Biochemist: Which surface does this minibinder cover on its target, a DUF4325 domain-containing protein from Pasteurellaceae?

The target sequence is MNTKYINVAKDFSPKAFGRTEEHGPFNGTKFRKEFLEPIWKDYDRIEVDFSDFDASPGSTFLSGAFLMLVTKDNYSYDEVKNKLVILPKDSVFPSSVDLLLERVKPNA

The 75-residue binder starts as SNKEKIKKLARKAKKLAKKIEKAAKPIVKELEKRIAKKDYGGVTKYEAARLEDAAMTIVLRSQVIQQKAQELINQ

The two are predicted to dock like this:
Amino acid sequence: MNTKYINVAKDFSPKAFGRTEEHGPFNGTKFRKEFLEPIWKDYDRIEVDFSDFDASPGSTFLSGAFLMLVTKDNYSYDEVKNKLVILPKDSVFPSSVDLLLERVKPNA
Amino acid sequence: SNKEKIKKLARKAKKLAKKIEKAAKPIVKELEKRIAKKDYGGVTKYEAARLEDAAMTIVLRSQVIQQKAQELINQ
Repeated sequence: MNTKYINVAKDFSPKAFGRTEEHGPFNGTKFRKEFLEPIWKDYDRIEVDFSDFDASPGSTFLSGAFLMLVTKDNYSYDEVKNKLVILPKDSVFPSSVDLLLERVKPNA
Repeated sequence: SNKEKIKKLARKAKKLAKKIEKAAKPIVKELEKRIAKKDYGGVTKYEAARLEDAAMTIVLRSQVIQQKAQELINQ
């Protein structure tokens, strides 16, 4: 299994917030395009860790980073769901991403 | 029984969470529309973005509550 680990606060920005440039400079769309899309086909598993934030990047960040893989980049729901691992597992982030992705589940 | 009392509370929590979700979704939609038009109504674009995020967080948290409540109801 070929795994990539990303700590959002350390590798991208401790000021990460929002969906797009309209929300701020270190937004989820920027994270998606710079950290996920370029490596997407190189790894079977991508761990994205939201530890180490003082202020949450927010739910709109999760939309720009992960939901838009399906809605904008046209990856399948199943591929995104199976490849992404959101950490920490005992935080609100995994269930939040799961719920966002449920919006684009095929045959819902 | 205590099990039936917990299930009754879960049903109430689910119902309340669903009402909160229904109220919050239009707020998210309206804020997205205004942000796209750069119509912030006297606040900054960053204040509008923070408000949208808060509303979206309310939607997602309400959905988690509904899921957890349903799991308890199904036991």

Structural biologist: Mainly through its second helix, it covers the target's loop residue F17 and nearby H23, the stretch from G58 to T60 where a loop enters a helix, and a helical face bearing V92, L99 and L100. All structures and binding outcomes here are computed, and none is measured.

Biochemist: What happens with A49K and R50L together?

Structural biologist: Binder A49 rests against target H23, and R50 against target F17. The mutant is predicted to bind more weakly. It has no reliable placement on the target, so contacts cannot tell us which swap is responsible.

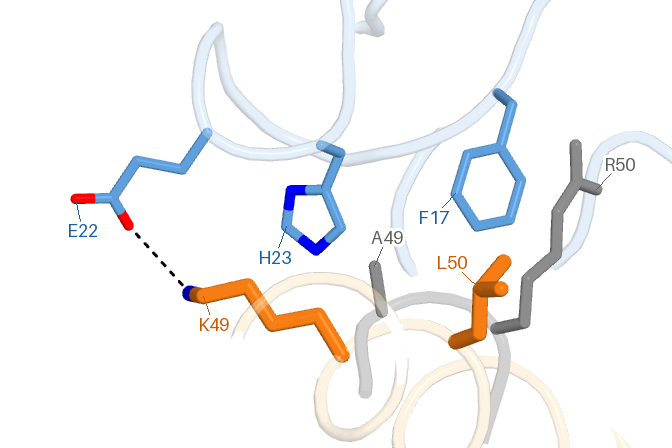
A49K and R50L near target F17, E22 and H23, with old side chains gray, new ones orange and target residues blue. Throughout, dashed lines are the polar contacts of just the one model drawn; a bond that most other predictions lack is treated as absent in the text.

Biochemist: And A36K with V43I?

Structural biologist: Neither A36 in the binder's first helix nor V43 in its loop steadily touches the target. The modelled interface improves, making this the parent sequence. The new residues make no steady contact either, but binder T57 gains a hydrogen bond to the target's S59 backbone, and L60 meets target S59 and S96. Salt bridges to target R19 disappear, and binder M56 loosens from S59. The effect seems indirect, and neither swap can be singled out.

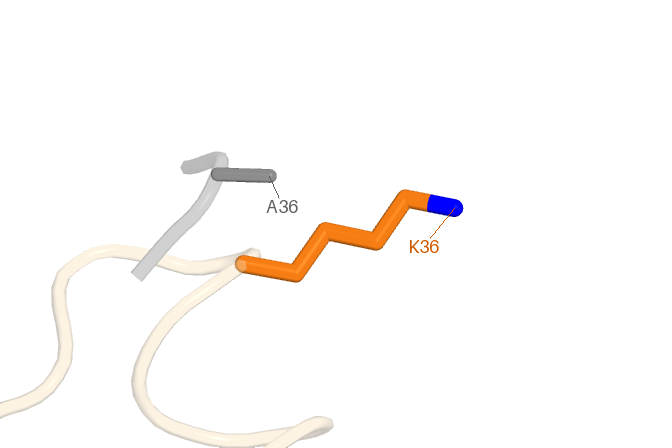
A36K, with no target residue close enough to draw.

Biochemist: What about R50N?

Structural biologist: R50 lies against target F17. This mutant scores far below the parent sequence. Asparagine still reaches F17, but may cover the ring less well than arginine's long chain and flat charged tip. Elsewhere, binder R61 loses a hydrogen bond to target S96.

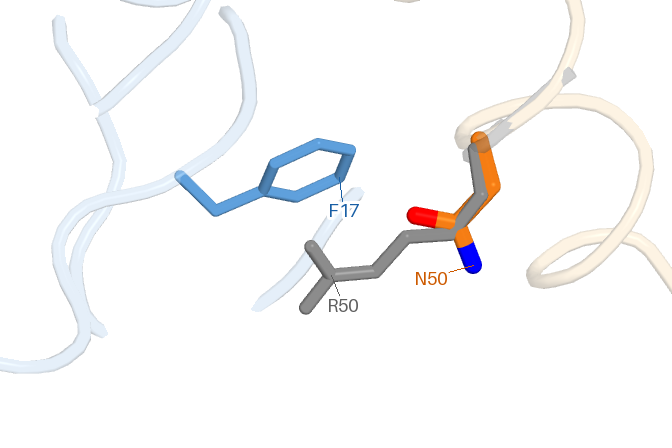
R50N beside target F17.

Biochemist: Farther along that helix, how does Q67D fare?

Structural biologist: Q67 only brushes target S95 and L99. The mutant is expected to be a weaker binder. Aspartate grazes L99, and the contacts recently gained by binder T57 and L60 vanish, though the salt bridges to target R19 return. A negative charge may be unwelcome near target D98 and E102.

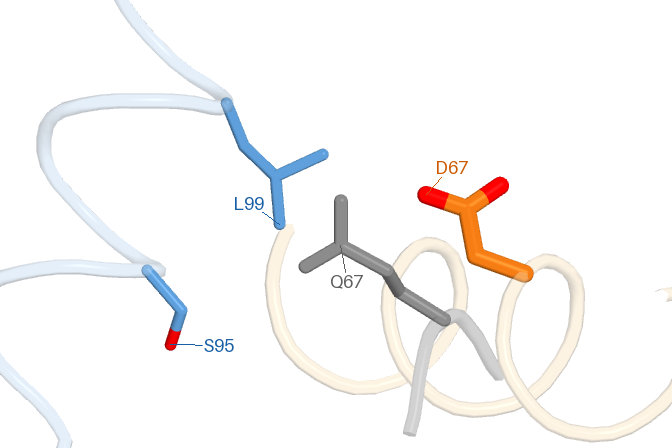
Q67D with target S95 and L99.

Biochemist: And its neighbour, K68Y?

Structural biologist: K68 donates a hydrogen bond to target S95. With the swap, the modelled interface deteriorates. Tyrosine finds no lasting partner, suggesting that flexible lysine reaches the serine more easily than a rigid ring does.

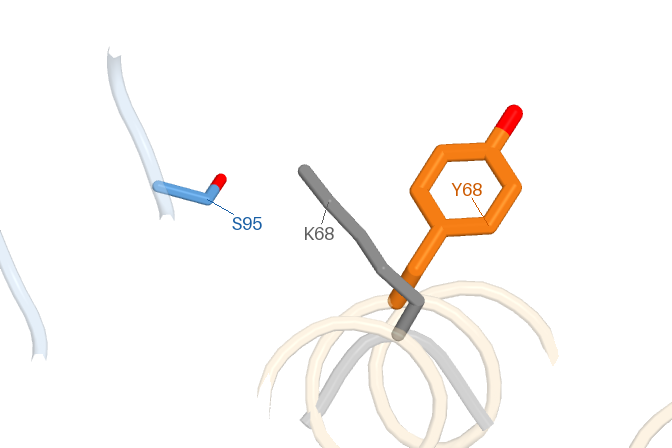
K68Y beside target S95.

Biochemist: What does L60I do?

Structural biologist: Binder L60 nestles among target S59, S96 and L100. The mutant is predicted to bind more weakly. Isoleucine keeps those neighbours, but binder R61 and K68 lose their hydrogen bonds to target S96 and S95. Branching closer to the backbone may shift how the helix sits.

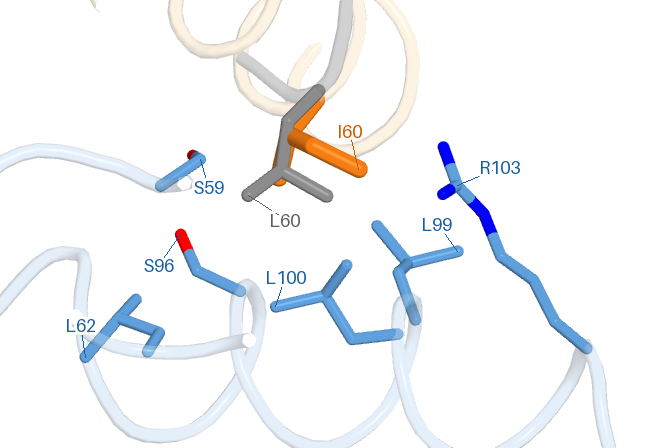
L60I among target S59, S96, L99 and L100.

Biochemist: How about A54N?

Structural biologist: Binder A54 has no steady target contact. The mutant scores about level with the parent sequence, which is kept. Asparagine finds no partner either, probably explaining the indifference.

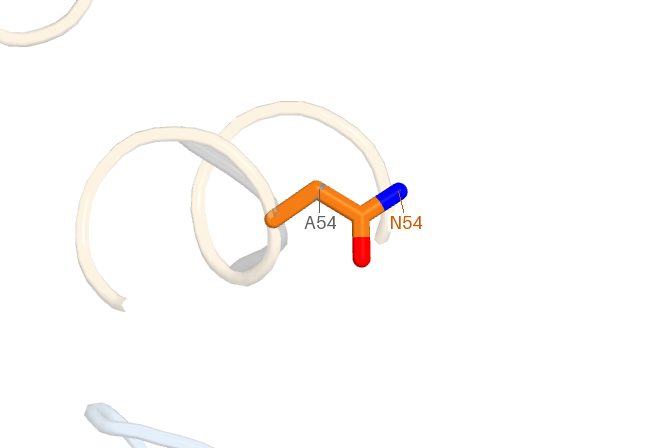
A54N, with no target residue near enough to show.

Biochemist: Suppose A49M, M56R, L60I and R61M come together?

Structural biologist: A49 meets target H23, M56 skims target R19, S59 and T60, and L60 sits against target S59, S96 and L100. R61 touches target V92 and hydrogen-bonds to the target's S96 and A55 backbone. The combination is expected to be a much weaker binder, and no dependable bound arrangement emerges. L60I is unfavourable alone, but the other swaps' shares are unknown.

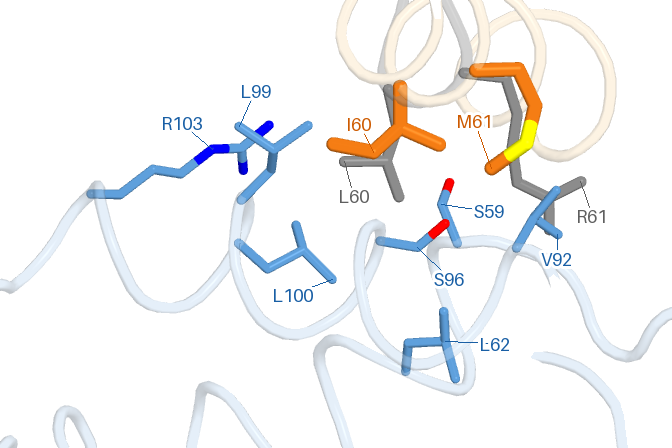
L60I and R61M near target S59, V92, S96 and L100.

Biochemist: What about R50V with D53Q?

Structural biologist: R50 leans on target F17. Binder D53 fits against target F17, G58 and T60, hydrogen-bonding to the backbone of S59 and T60 and to the T60 side chain. The modelled interface deteriorates sharply, leaving the binder's position uncertain. Disruption of that network is plausible, though losing the arginine could also contribute.

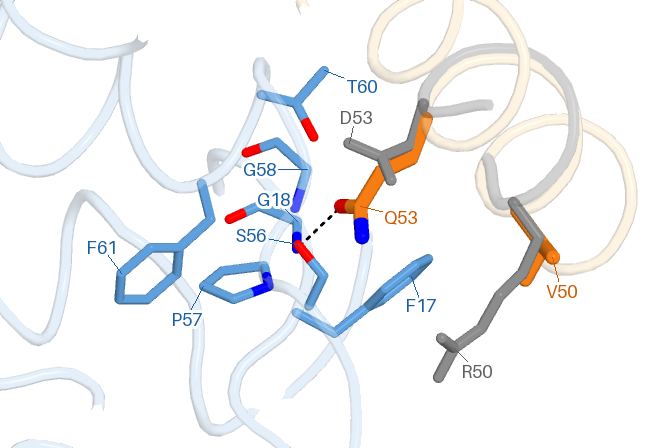
D53Q and R50V near target F17, G58 and T60.

Biochemist: And A49Y?

Structural biologist: The small alanine touches target H23. This mutant is predicted to bind more tightly and becomes the parent sequence. Tyrosine spreads across target F17, E22 and H23 and hydrogen-bonds to E22. Its ring probably covers surface that alanine cannot reach.

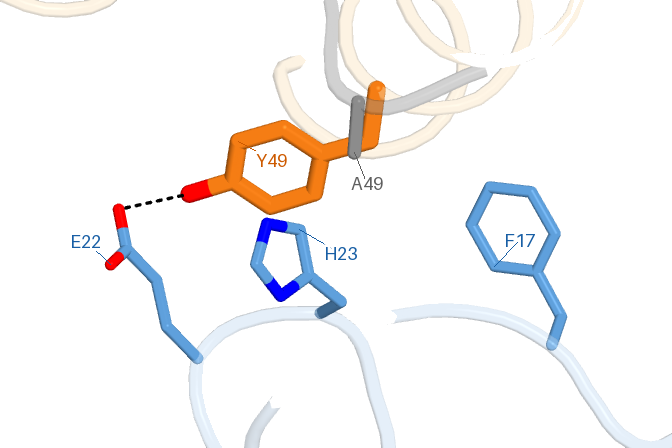
A49Y with target F17, E22 and H23.

Biochemist: How do R61E and Q63L fare together?

Structural biologist: Binder R61 touches target V92 and now hydrogen-bonds to the target's P57 backbone and S96; Q63 grazes target L99 and R103. The pair scores below the parent sequence. Glutamate keeps V92 without the hydrogen bonds, leucine only skims L99, and binder V64 loses its contact with L99. An acid may suit the greasy patch poorly, but its effect is not isolated.

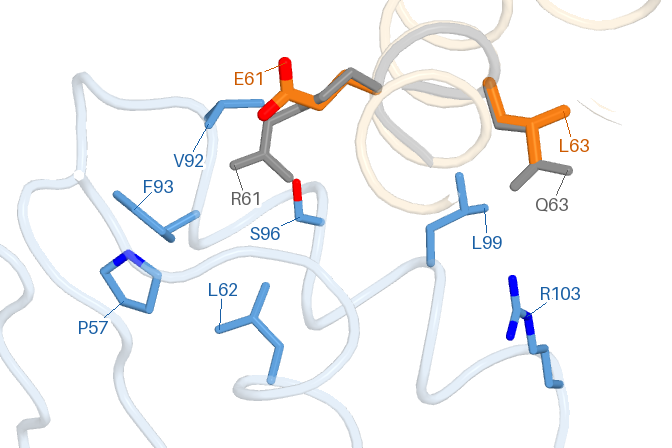
R61E and Q63L near target P57, V92, S96, L99 and R103.

Biochemist: What happens with D53S alone?

Structural biologist: D53 holds the hydrogen-bond network at target S59 and T60. The serine mutant is predicted to bind far more weakly, with no trustworthy placement. Backbone NH groups at the start of a helix welcome a carboxylate, and serine probably lacks the reach and charge to substitute.

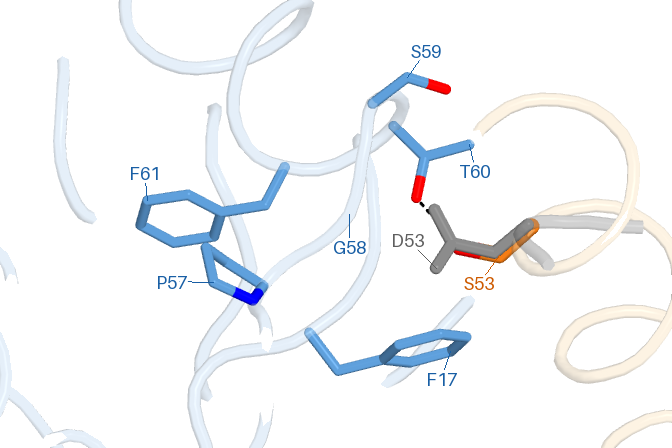
D53S near target F17, G58, S59 and T60.

Biochemist: And Y49R, D53K, V64N and K68T together?

Structural biologist: Y49 covers target F17, E22 and H23, and D53 bonds to target S59 and T60. V64 touches target S95 and L99, and K68 bonds to S95. The mutant scores far below the parent sequence and sits differently. R49 and T68 lack steady contacts, K53 lands on target V92, and N64 hydrogen-bonds to the target's R103 and L99 backbone. Charge reversal at 53 may drive the move, though any of the swaps could contribute.

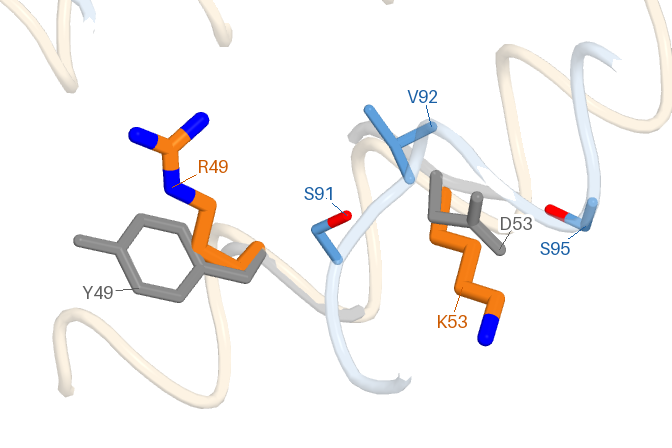
D53K and Y49R near target S91, V92 and S95, with the old binder laid onto the new pose.

Biochemist: What does R50L do by itself?

Structural biologist: R50 still lies against target F17. The modelled interface deteriorates greatly. Leucine touches F17, but binder Y49 loses its contact with that ring. Since asparagine also falls short, simply touching F17 seems insufficient; arginine's length or charge may matter.

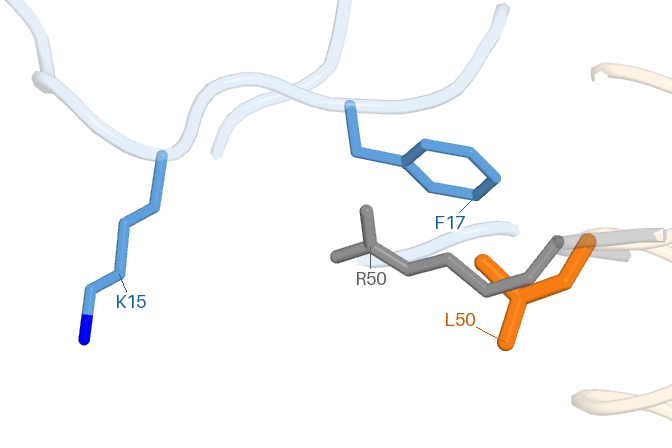
R50L with target K15 and F17.

Biochemist: And D53N?

Structural biologist: The aspartate accepts hydrogen bonds from target S59 and T60. This mutant is expected to be a far weaker binder, and its position cannot be assigned with confidence. Asparagine is nearly the same size, so the site probably needs the charged carboxylate itself.

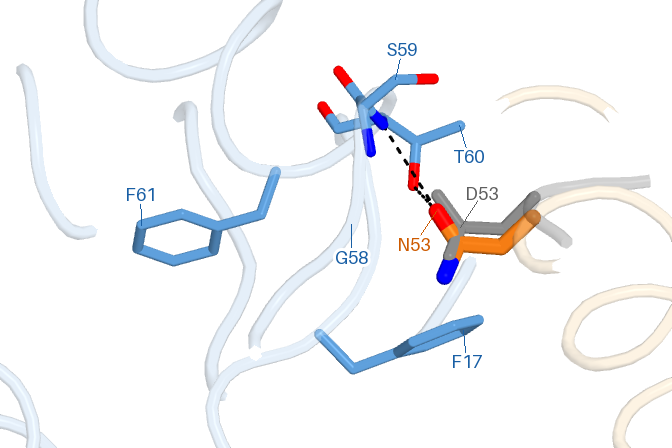
D53N near target F17, G58, S59 and T60.

Biochemist: How about R61Y?

Structural biologist: Binder R61 contacts target V92 and bonds to the target's P57 backbone and S96. The mutant scores above the parent sequence and replaces it. Tyrosine keeps V92 without those bonds, and binder V64 now reaches V92 too. A broad ring may suit this hydrophobic patch well enough to outweigh the lost bonds.

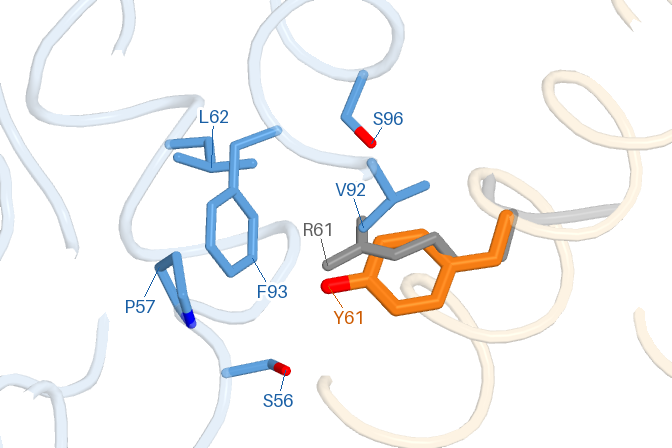
R61Y near target P57, V92, F93 and S96.

Biochemist: What comes of T57N?

Structural biologist: Binder T57 hydrogen-bonds to the target's S59 backbone. The mutant is predicted to bind much more weakly. Yet asparagine keeps that bond, adds one to the S59 side chain and touches target G58, while binder L60 loses contact with S59. The contacts hardly explain so large a drop; perhaps compact threonine fits the space better.

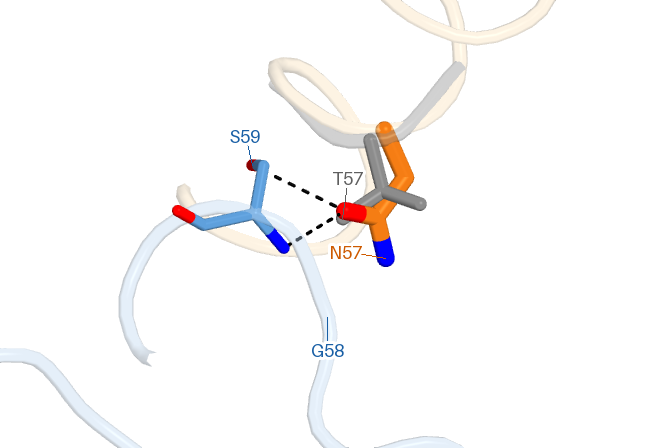
T57N beside target G58 and S59.

Biochemist: And Y61F?

Structural biologist: Binder Y61 rests on target V92. The modelled interface is essentially as good as before, and the parent sequence keeps tyrosine. Phenylalanine also meets V92, and binder T57 gains contact with target G58. The hydroxyl appears dispensable.

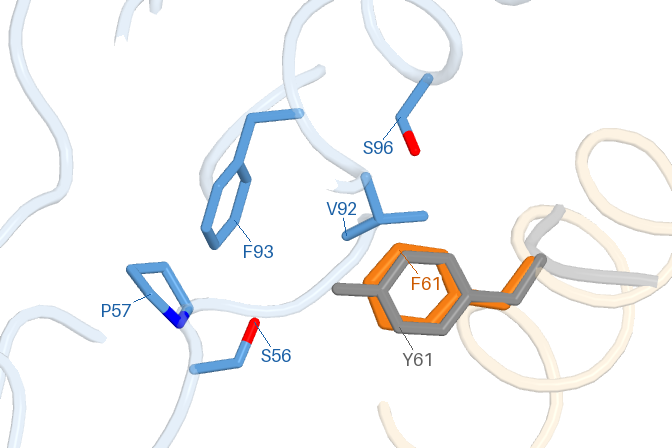
Y61F near target P57, V92, F93 and S96.

Biochemist: What about Y46H, M56L, Q63L and Q67R together?

Structural biologist: The old residues make only glancing contacts: Y46 with target E22 and H23, M56 with target R19, S59 and T60, Q63 with target L99 and R103, and Q67 with target S95 and L99. This mutant is expected to be a stronger binder and becomes the parent sequence. H46 settles against target F17, while R67 lies along target L99 and forms a salt bridge with E102. L56 and L63 remain marginal. Firmer contacts at both ends of the interface may explain the gain, but no swap can claim it alone.

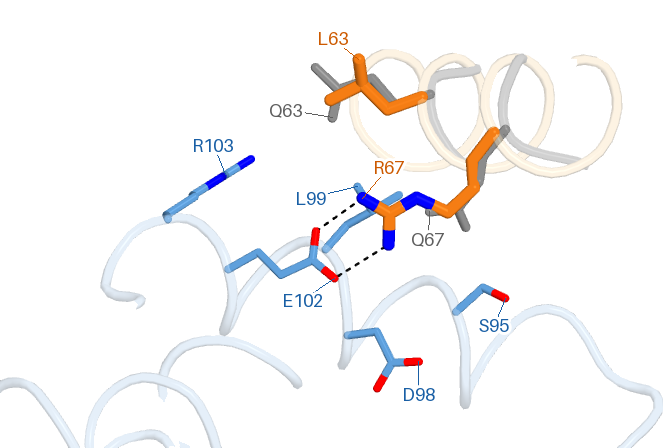
Q67R and Q63L near target S95, D98, L99, E102 and R103.

Biochemist: Which design is best overall?

Structural biologist: That one, which scores far above the start and has a confidently predicted interface. It carries A36K, V43I, Y46H, A49Y, M56L, R61Y, Q63L and Q67R.

Its sequence is SNKEKIKKLARKAKKLAKKIEKAAKPIVKELEKRIKKKDYGGITKHEAYRLEDAALTIVLYSLVIQRKAQELINQ

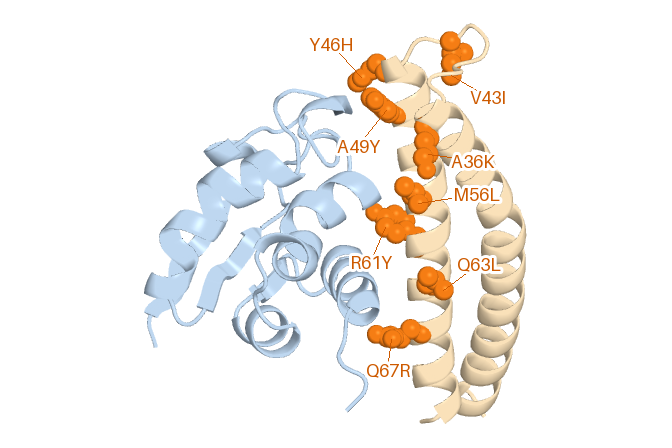
The whole final complex, with the target pale blue, the binder pale orange and side chains that differ from the start as orange spheres.

Biochemist: So what does this target want from a binder?

Structural biologist: The predictions favor a helix anchored by aspartate at 53, bonding to target S59 and T60, with threonine at 57 and leucine at 60 alongside. Around target F17, they favor arginine at binder position 50 and tyrosine at 49. Against the target's V92 and L99 face, they favor an aromatic ring at binder position 61, with valine at 64 beside it and lysine at 68 reaching target S95. Histidine at 46 and arginine at 67, opposite target E102, have support only as part of a group.

The largest predicted penalties from single swaps come from replacing binder D53, even with its amide, shortening R50, or putting asparagine at 57. The predictions also argue against isoleucine at 60, aspartate at 67 and tyrosine at 68.